Minibinder design against a DUF4406 domain-containing protein from Shewanella

Target sequence: MFRSKVYIAGPMSGLVDCNRSAFNLAADVQKELGKIVINPAILPAGLSEAEYMQICIPMLMCADEIYVLDGWELSDGAMAEKALAKKLDLKIVYQEGVDHDIALLGLTASA

Starting binder: SAERELRALQRVLRRYARRPGPEGRAARRGLKGIERALNGEEINPNPSAEDTDDPAELRFLRDILRYADRLRRAIRRAQ

Co-folded model of the target and the binder:
């Protein structure tokens, strides 16, 4: 019985409590679905962006899926993680409720 | 499946709904939207200051409703 591993990606810098509530909600839902959740919001405050990425890139590389929180476009870290996930051919799921890949093919070039 | 995911969100929110503060308040309000989505009803995924004047509650409620609306649409497409 195989459990898929999902990494939660999204904006943290400059947000209230580094957006931890949004990360933790998404993590709890994925856990409820029986997935192994790799949640970067467990990391302590006070890390530099470089240190955060040094820890999070290997975490992402362990995953089978990336779950992308709203606002990811405003975060250099989340954009980098999504680009890596695409290169690694991970399943990409967007929180915002629009199929971003279908929209990109047809309608989202203007963003 | 999208329906399984929506029911998982519902279960998670029922646990959050017991919490004090903005997370609990948002969960209690968001559960109403989840029930509508499970019944195939339209929901407004864009809450505003009319729903709450607490920015933390509004942000969490928005996250909930957008997630529920995505799942509602996915359920409809699978039918």
């Amino acid at each position: 019985m195989f459990r898929s591993k999902v990494y939660i990606a999204g904006p943290m810098s400059g947000l209230v409590d580094c957006n931890r509530s949004a990360f933790n909600l998404a993590a709890d839902v994925q856990k409820e679905l029986g997935k192994i959740v790799i949640n970067p919001a467990i990391l302590p405050a006070g890390l530099s962006e470089a240190e955060y990425m040094q820890i999070c890139i290997p975490m992402l590389m362990c995953a089978d899926e990336i779950y992308v929180l709203d606002g990811w476009e405003l975060s250099d870290g989340a954009m980098a993680e999504k680009a890596l996930a695409k290169k690694l051919d991970l399943k990409i799921v967007y929180q915002e409720g629009v199929d971003h890949d279908i929209a990109l093919l047809g309608l989202t070039a203007s963003a | 499946s999208a329906e399984r995911e929506l029911r998982a969100l519902q279960r998670v929110l029922r646990r959050y709904a017991r919490r004090p503060g903005p997370e609990g308040r948002a969960a209690r309000r968001g559960l109403k939207g989840i029930e509508r989505a499970l019944n195939g009803e339209e929901i407004n995924p864009n809450p505003s200051a009319e729903d709450t004047d607490d920015p933390a509650e509004l942000r969490f409620l928005r996250d909930i409703l957008r997630y529920a609306d995505r799942l509602r649409r996915a359920i409809r497409r699978a039918q």

All structures and effects described here are predictions, and none rests on a binding measurement.

1. R11H/L13F lowered predicted affinity sharply relative to the starting binder, the first reference. Both mutations lay in binder helix 1. R11 had formed a salt bridge with target E32, whereas the shorter, mostly neutral histidine only rested against it. F13 leaned on target L25, which leucine had just grazed. Either the lost charge pair or the added bulk could have been responsible.

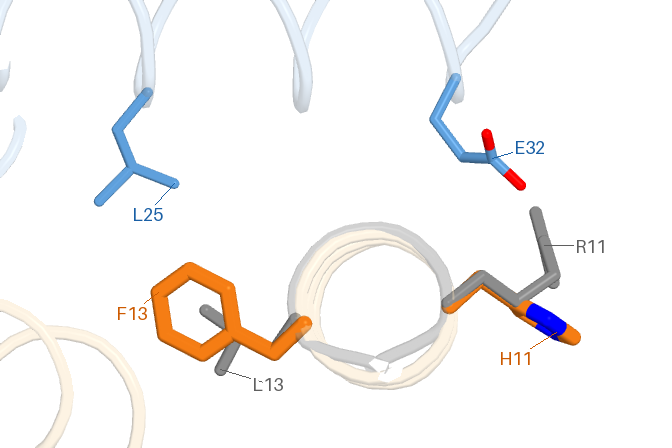
R11H/L13F near target L25 and E32, with old side chains in gray, new ones in orange and target residues in blue. Throughout, dashed lines are the polar contacts of just the one model drawn; some don't hold up in repeat predictions, and the text doesn't count them.

2. L13K/Y16M left predicted affinity about the same. K13, like leucine, only brushed target L25. Binder Y16 had lain against target L25 and D28, hydrogen bonding to the backbone of the former and to the latter, while methionine found no lasting partner. New contacts from helix 3, including a hydrogen bond from binder D63 to target S21, may have compensated.

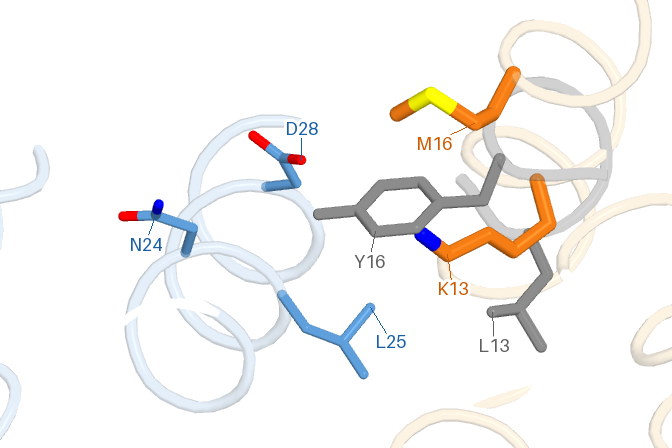
L13K/Y16M with target N24, L25 and D28.

3. With V12F/Y16K, predicted binding hardly changed. Binder V12 had sat against D28, V29 and E32 on a target helix; the larger phenylalanine gave up V29 and reached L25. K16 kept none of the tyrosine's contacts. The ring at position 12 may have covered nonpolar surface that Y16 had vacated.

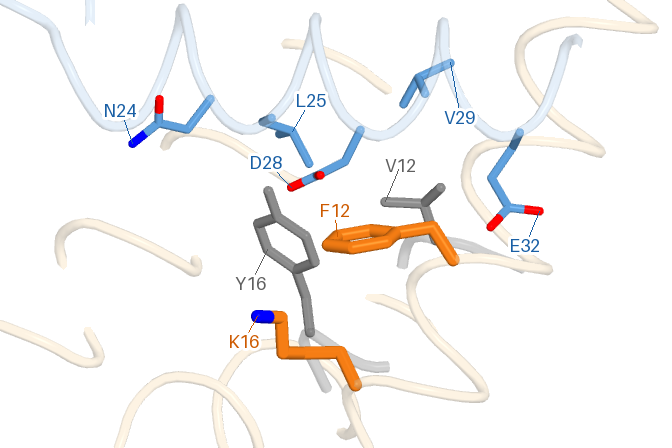
V12F/Y16K with target N24, L25, D28, V29 and E32.

4. L13F/R59T was a much poorer predicted binder. F13 again pressed on target L25, and binder Y16 and F60 lost their hold on that leucine. In helix 3, position 59 merely traded a faint contact with target V16 for one with S21. Both large losses so far shared L13F, which suggested that a ring fitted badly there, although it was never tested alone.

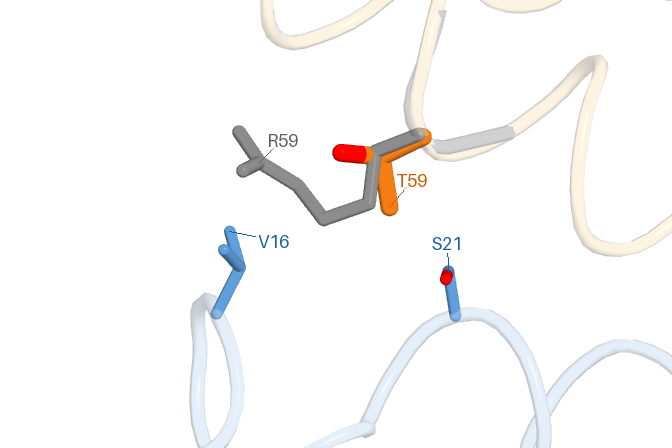
R59T with target V16 and S21, the old binder overlaid on the new pose.

5. A8H/D63V was predicted to weaken binding. H8 kept alanine's contacts with target E32 and L33 and added a hydrogen bond to the E32 backbone. V63 removed a negative charge near target D70 and touched target A22. Both looked favorable locally, but binder R11 no longer nestled against target E32, nor Y16 against D28, so the histidine may have disturbed the seating of helix 1.

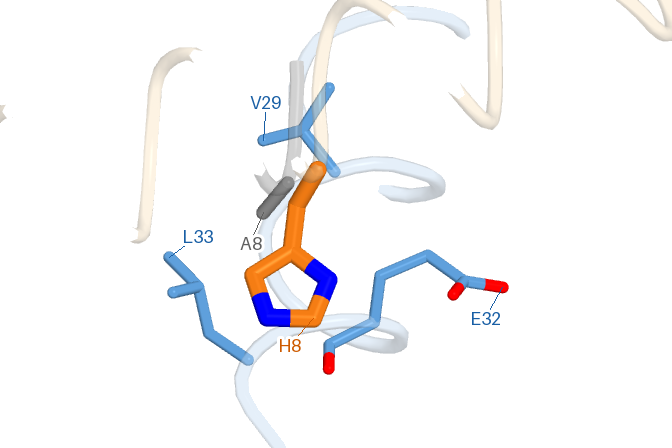
A8H with target V29, E32 and L33.

6. Predicted affinity held level with E5F/R73E. Near the start of helix 1, phenylalanine retained the glutamate's contact with target L33 and added V98. In helix 3, E73 lost the arginine's marginal contact with target G97. The extra hydrophobic contact brought no net gain, perhaps because binder Y67 and R70 slipped off target V29 and G97, respectively.

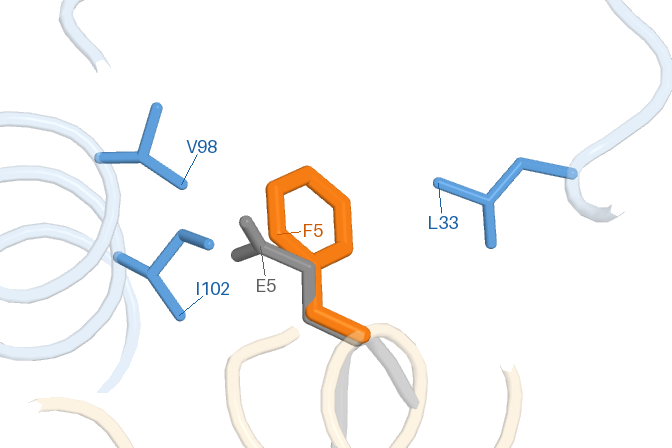
E5F with target L33, V98 and I102, the old binder overlaid on the new pose.

7. A8V/L13V made little difference to predicted affinity. V8 added target V29 to the alanine's contacts with E32 and L33, and V13 remained at the fringe of target L25. A modestly larger nonpolar group thus seemed acceptable at position 8, as did a smaller one at position 13.

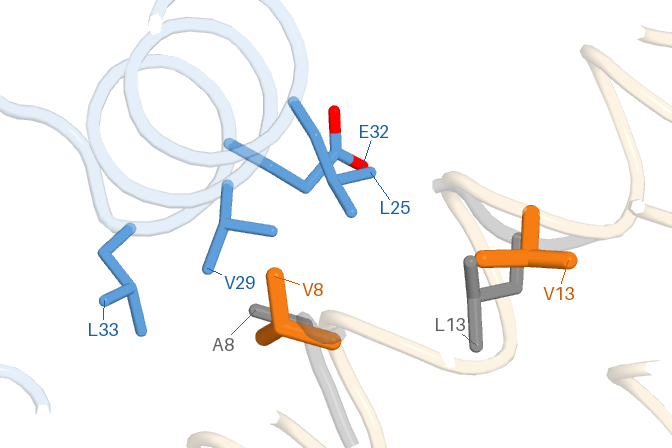
A8V/L13V with target L25, V29, E32 and L33.

8. Predicted affinity fell with E5R/E23R. Binder E5 had rested on target L33, but arginine only skimmed V29, L33, V93 and Y94, a largely nonpolar surface offering little to a positive charge. In helix 2, R23 lost a slight contact with target S21. Binder Y16 and F60 also came away from target L25, which may have contributed.

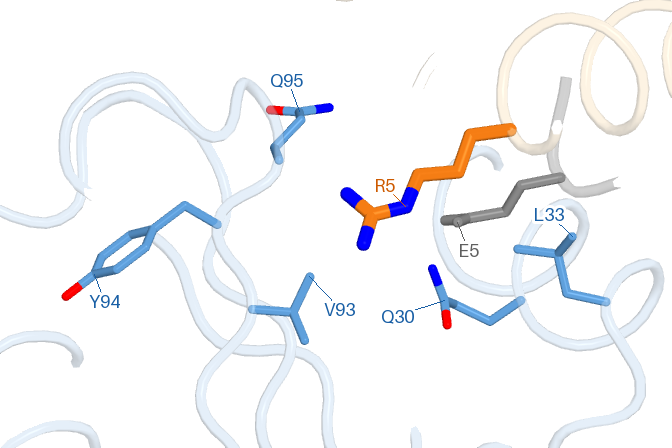
E5R with target Q30, L33, V93, Y94 and Q95.

9. L9F/R11Q/V12K was predicted to destabilize the complex greatly. The binder could not be placed reliably, so only the old contacts were informative: binder L9 on target V29, the R11 salt bridge to target E32, and V12 against target D28, V29 and E32. Crowding by phenylalanine or burial of lysine's charge were plausible causes, but the mutations could not be separated.

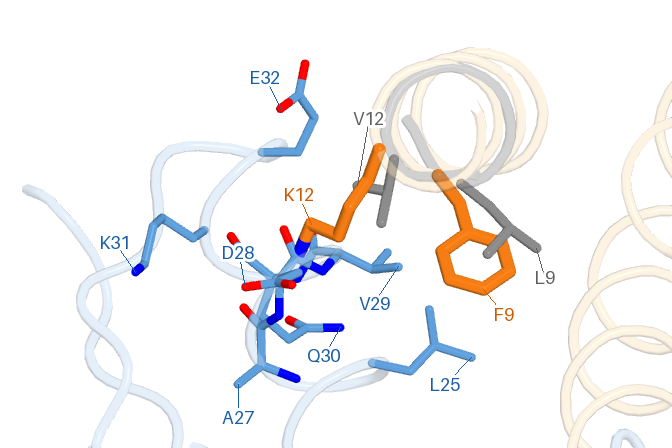
L9F/V12K near target L25, D28, V29 and E32, the variant overlaid on the earlier design's pose.

10. E5I/E23A gave lower predicted affinity. The branched isoleucine made only glancing contact with target V29 and L33, and A23 lost touch with target S21. As in step 8, a looser contact with L33 coincided with the removal of binder E23. Either could have mattered, the latter perhaps through the binder's own fold.

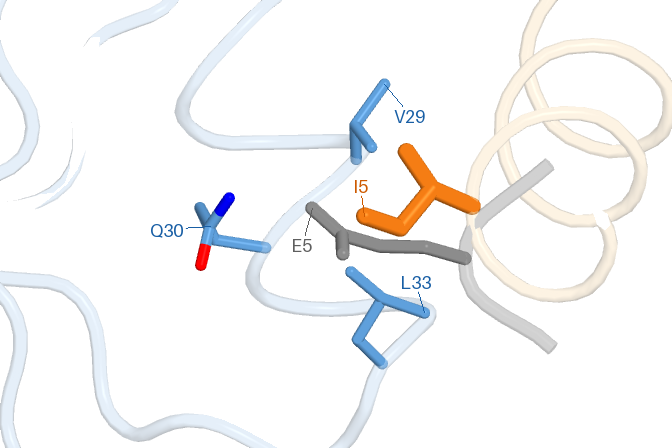
E5I with target V29, Q30 and L33.

11. E5M/D51E was neither a better nor a poorer predicted binder. The flexible methionine preserved the contact with target L33, and binder position 51, in a loop, stayed clear of the target. So far, the position 5 variants that stayed against L33 had held their ground, though both had also kept binder E23.

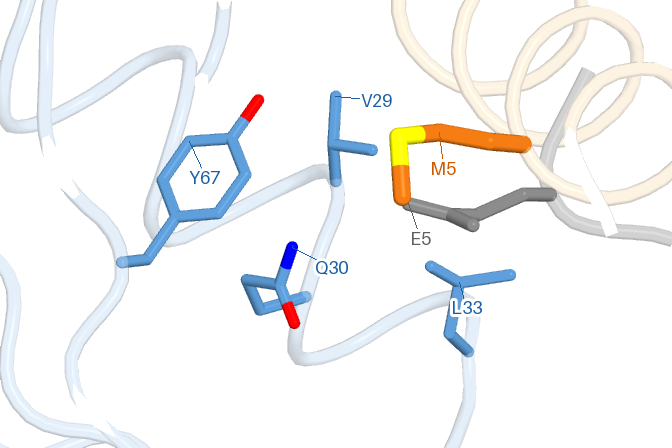
E5M with target V29, Q30, L33 and Y67.

12. Predicted affinity rose with D63N/R70Y, which became the reference. In helix 3, asparagine removed the like charge near target D70 and lightly touched target A22. Binder position 70 moved from target G97 to E96 in the same loop, and binder Y67 gained contact with target Q95. Relief of repulsion and a flat ring against the loop could both have helped, though removing the charge had not sufficed in step 5.

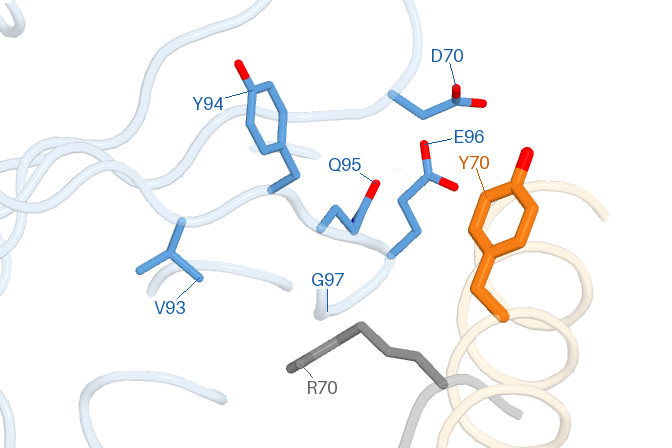
R70Y with target D70, Q95, E96 and G97.

13. V12Y/Y67W was predicted to weaken binding severely, and no trustworthy arrangement of the complex emerged. Binder V12 had fitted against target D28, V29 and E32, while binder Y67 had touched target Q95 and hydrogen bonded to the target's own Y67. Enlarging both may have overfilled the interface, although the tolerance of F12 in step 3 argued against blaming size at position 12 alone.

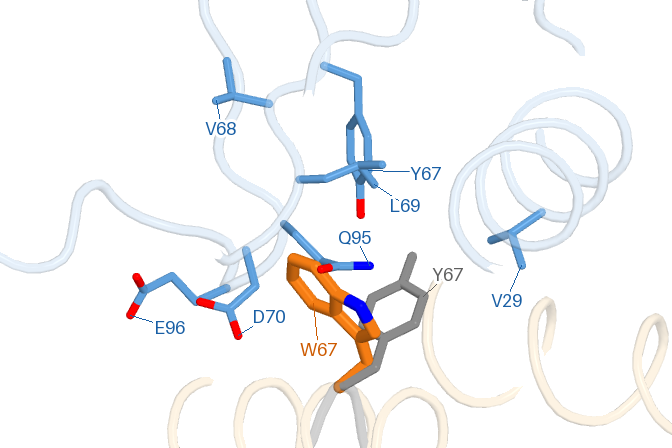
Y67W with target V29, Y67 and Q95, the variant overlaid on the earlier design's pose.

14. Y70F/R77V was a better predicted binder and was carried forward. The tyrosine had contacted target E96, whereas phenylalanine spread across target D70, Q95 and E96. Binder N63 also gained a hydrogen bond to target S21. Position 77 in helix 3 had no persistent target contact before or after, so broader ring contact was the more visible explanation, though an indirect effect of V77 remained possible.

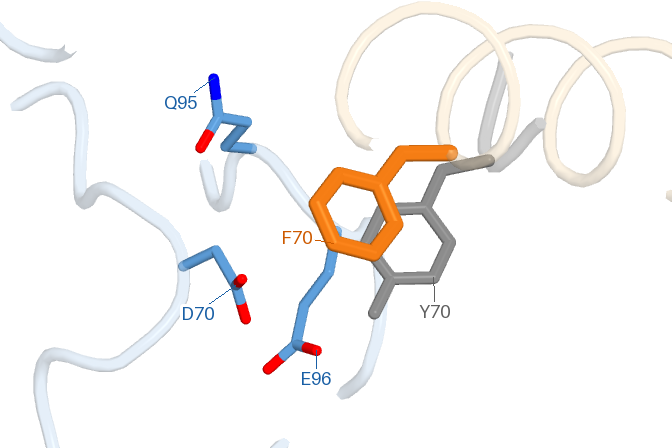
Y70F with target D70, Q95 and E96.

15. Predicted affinity fell steeply with A8G/L9Y. Glycine lost the alanine's contact with target L33 and scarcely reached E32; it also tends to destabilize helices. Y9 kept target V29 but lost L25. Hydrogen bonds from binder E5 to target Y67 and from binder N63 to target S21 disappeared. Together with step 9, this suggested that position 9 suited leucine better than a ring.

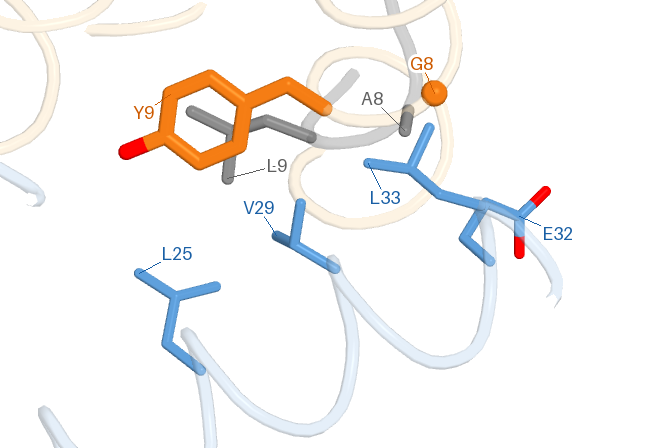
A8G/L9Y with target L25, V29, E32 and L33.

16. Y16R/R59I/F70Y was predicted to strengthen binding and replaced the reference. R16 stayed against target L25 and exchanged the hydrogen bond to target D28 for a salt bridge. Arginine's broad charged tip may have suited this site better than the lysine of step 3. I59 preserved the contact with target V16 using a wholly nonpolar side chain. Y70 retained the phenylalanine's contacts and added a hydrogen bond to target D70. The return to tyrosine cautioned against reading step 14 as a rejection of the hydroxyl, although no mutation here could be credited alone.

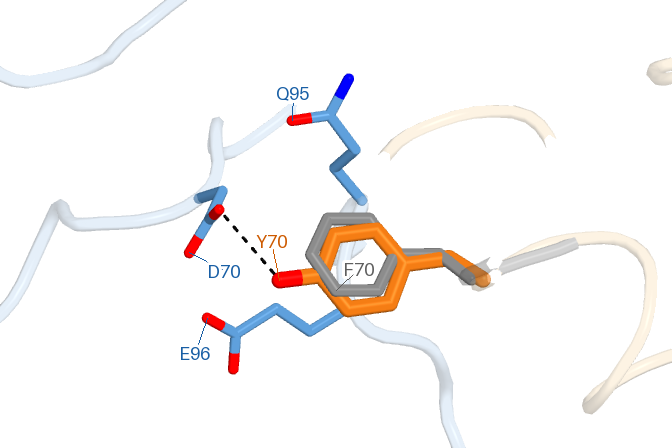
F70Y with target D70, Q95 and E96.

17. Predicted affinity was lower for R11G/Y67R. Glycine gave up the salt bridge to target E32. Binder Y67 had bridged target L25, V29 and Q95 and hydrogen bonded to target Y67; arginine kept only Q95, bonding to its backbone. Binder Y70 also lost target D70. The uncovered hydrophobic patch probably contributed, as might a glycine within helix 1.

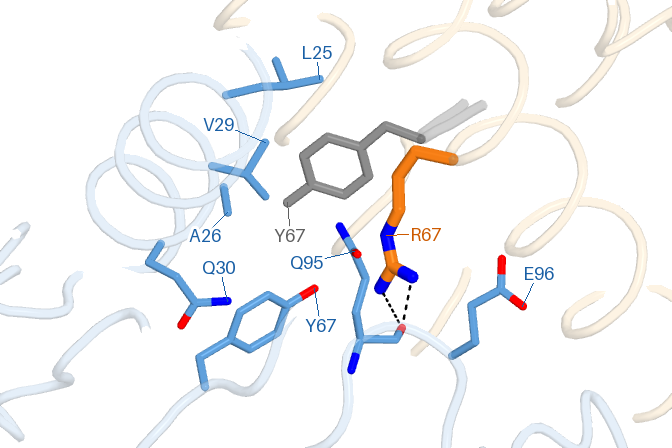
Y67R with target L25, V29, Y67 and Q95.

18. V12R/Y67S gave far lower predicted affinity, with no dependable binding geometry. Binder V12 and Y67 had both covered target V29. Serine was presumably too small to replace the ring, and arginine put a charge where a compact nonpolar group had fitted. As in step 9, nearby target D28 and E32 did not rescue a variant with a basic residue at position 12.

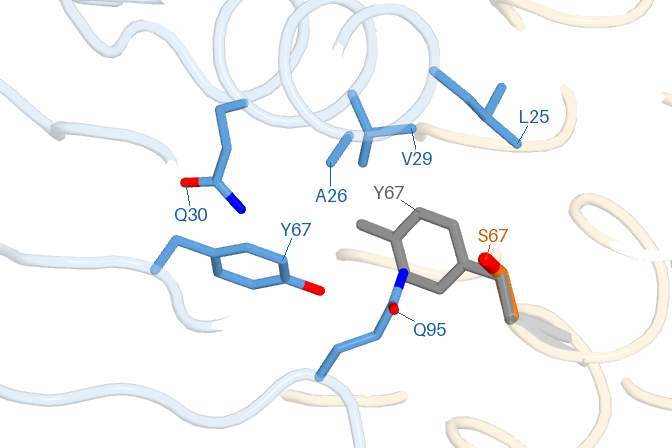
Y67S with target L25, V29, Y67 and Q95, the variant overlaid on the earlier design's pose.

19. R11Q/Y67F left predicted binding essentially unchanged. Q11 still lay against target E32 without a salt bridge, and F67 kept target L25, V29 and Q95 without the hydrogen bond to target Y67. The ring therefore seemed more important than its hydroxyl. The R11 charge also appeared dispensable here, pointing further toward the accompanying mutations in steps 1 and 9.

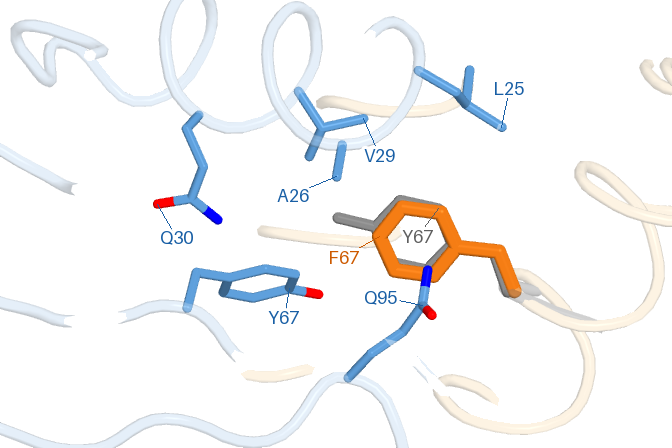
Y67F with target L25, V29, Y67 and Q95.

The best design was that of step 16, which differed from the start by Y16R/R59I/D63N/R70Y/R77V. Its predicted affinity was far higher than the starting binder's, and its interface was modelled with confidence.

Final binder: SAERELRALQRVLRRRARRPGPEGRAARRGLKGIERALNGEEINPNPSAEDTDDPAELIFLRNILRYADYLRRAIRVAQ

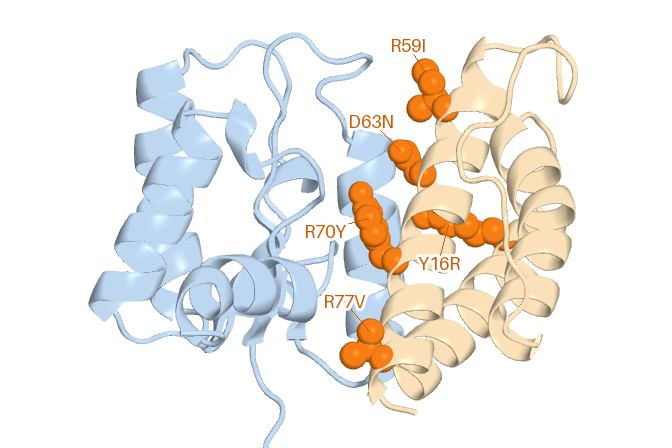
The final complex, with the target in pale blue, the binder in pale orange and side chains that differ from the start as orange spheres.

The predictions favored nonpolar cover for target L25, V29 and L33, supplied by a small residue at binder position 8, leucine at 9, valine at 12 and tyrosine or phenylalanine at 67. A residue at binder position 5 that stayed against target L33 also seemed useful. Along the acidic edge of that target helix, the best design paired binder R16 with target D28, and binder R11 and R15 with target E32, although glutamine could serve at 11. In helix 3, the favored combination was I59 against target V16, a neutral N63 bonding to target S21, and an aromatic residue at 70 across target D70, Q95 and E96.

The predictions disfavored variants with rings at binder positions 9 or 13, glycine at 8 or 11, histidine at 8, a basic residue or tyrosine at 12, tryptophan, arginine or serine at 67, or a replacement for E23. Because every step combined mutations, these preferences remained inferences about the individual positions.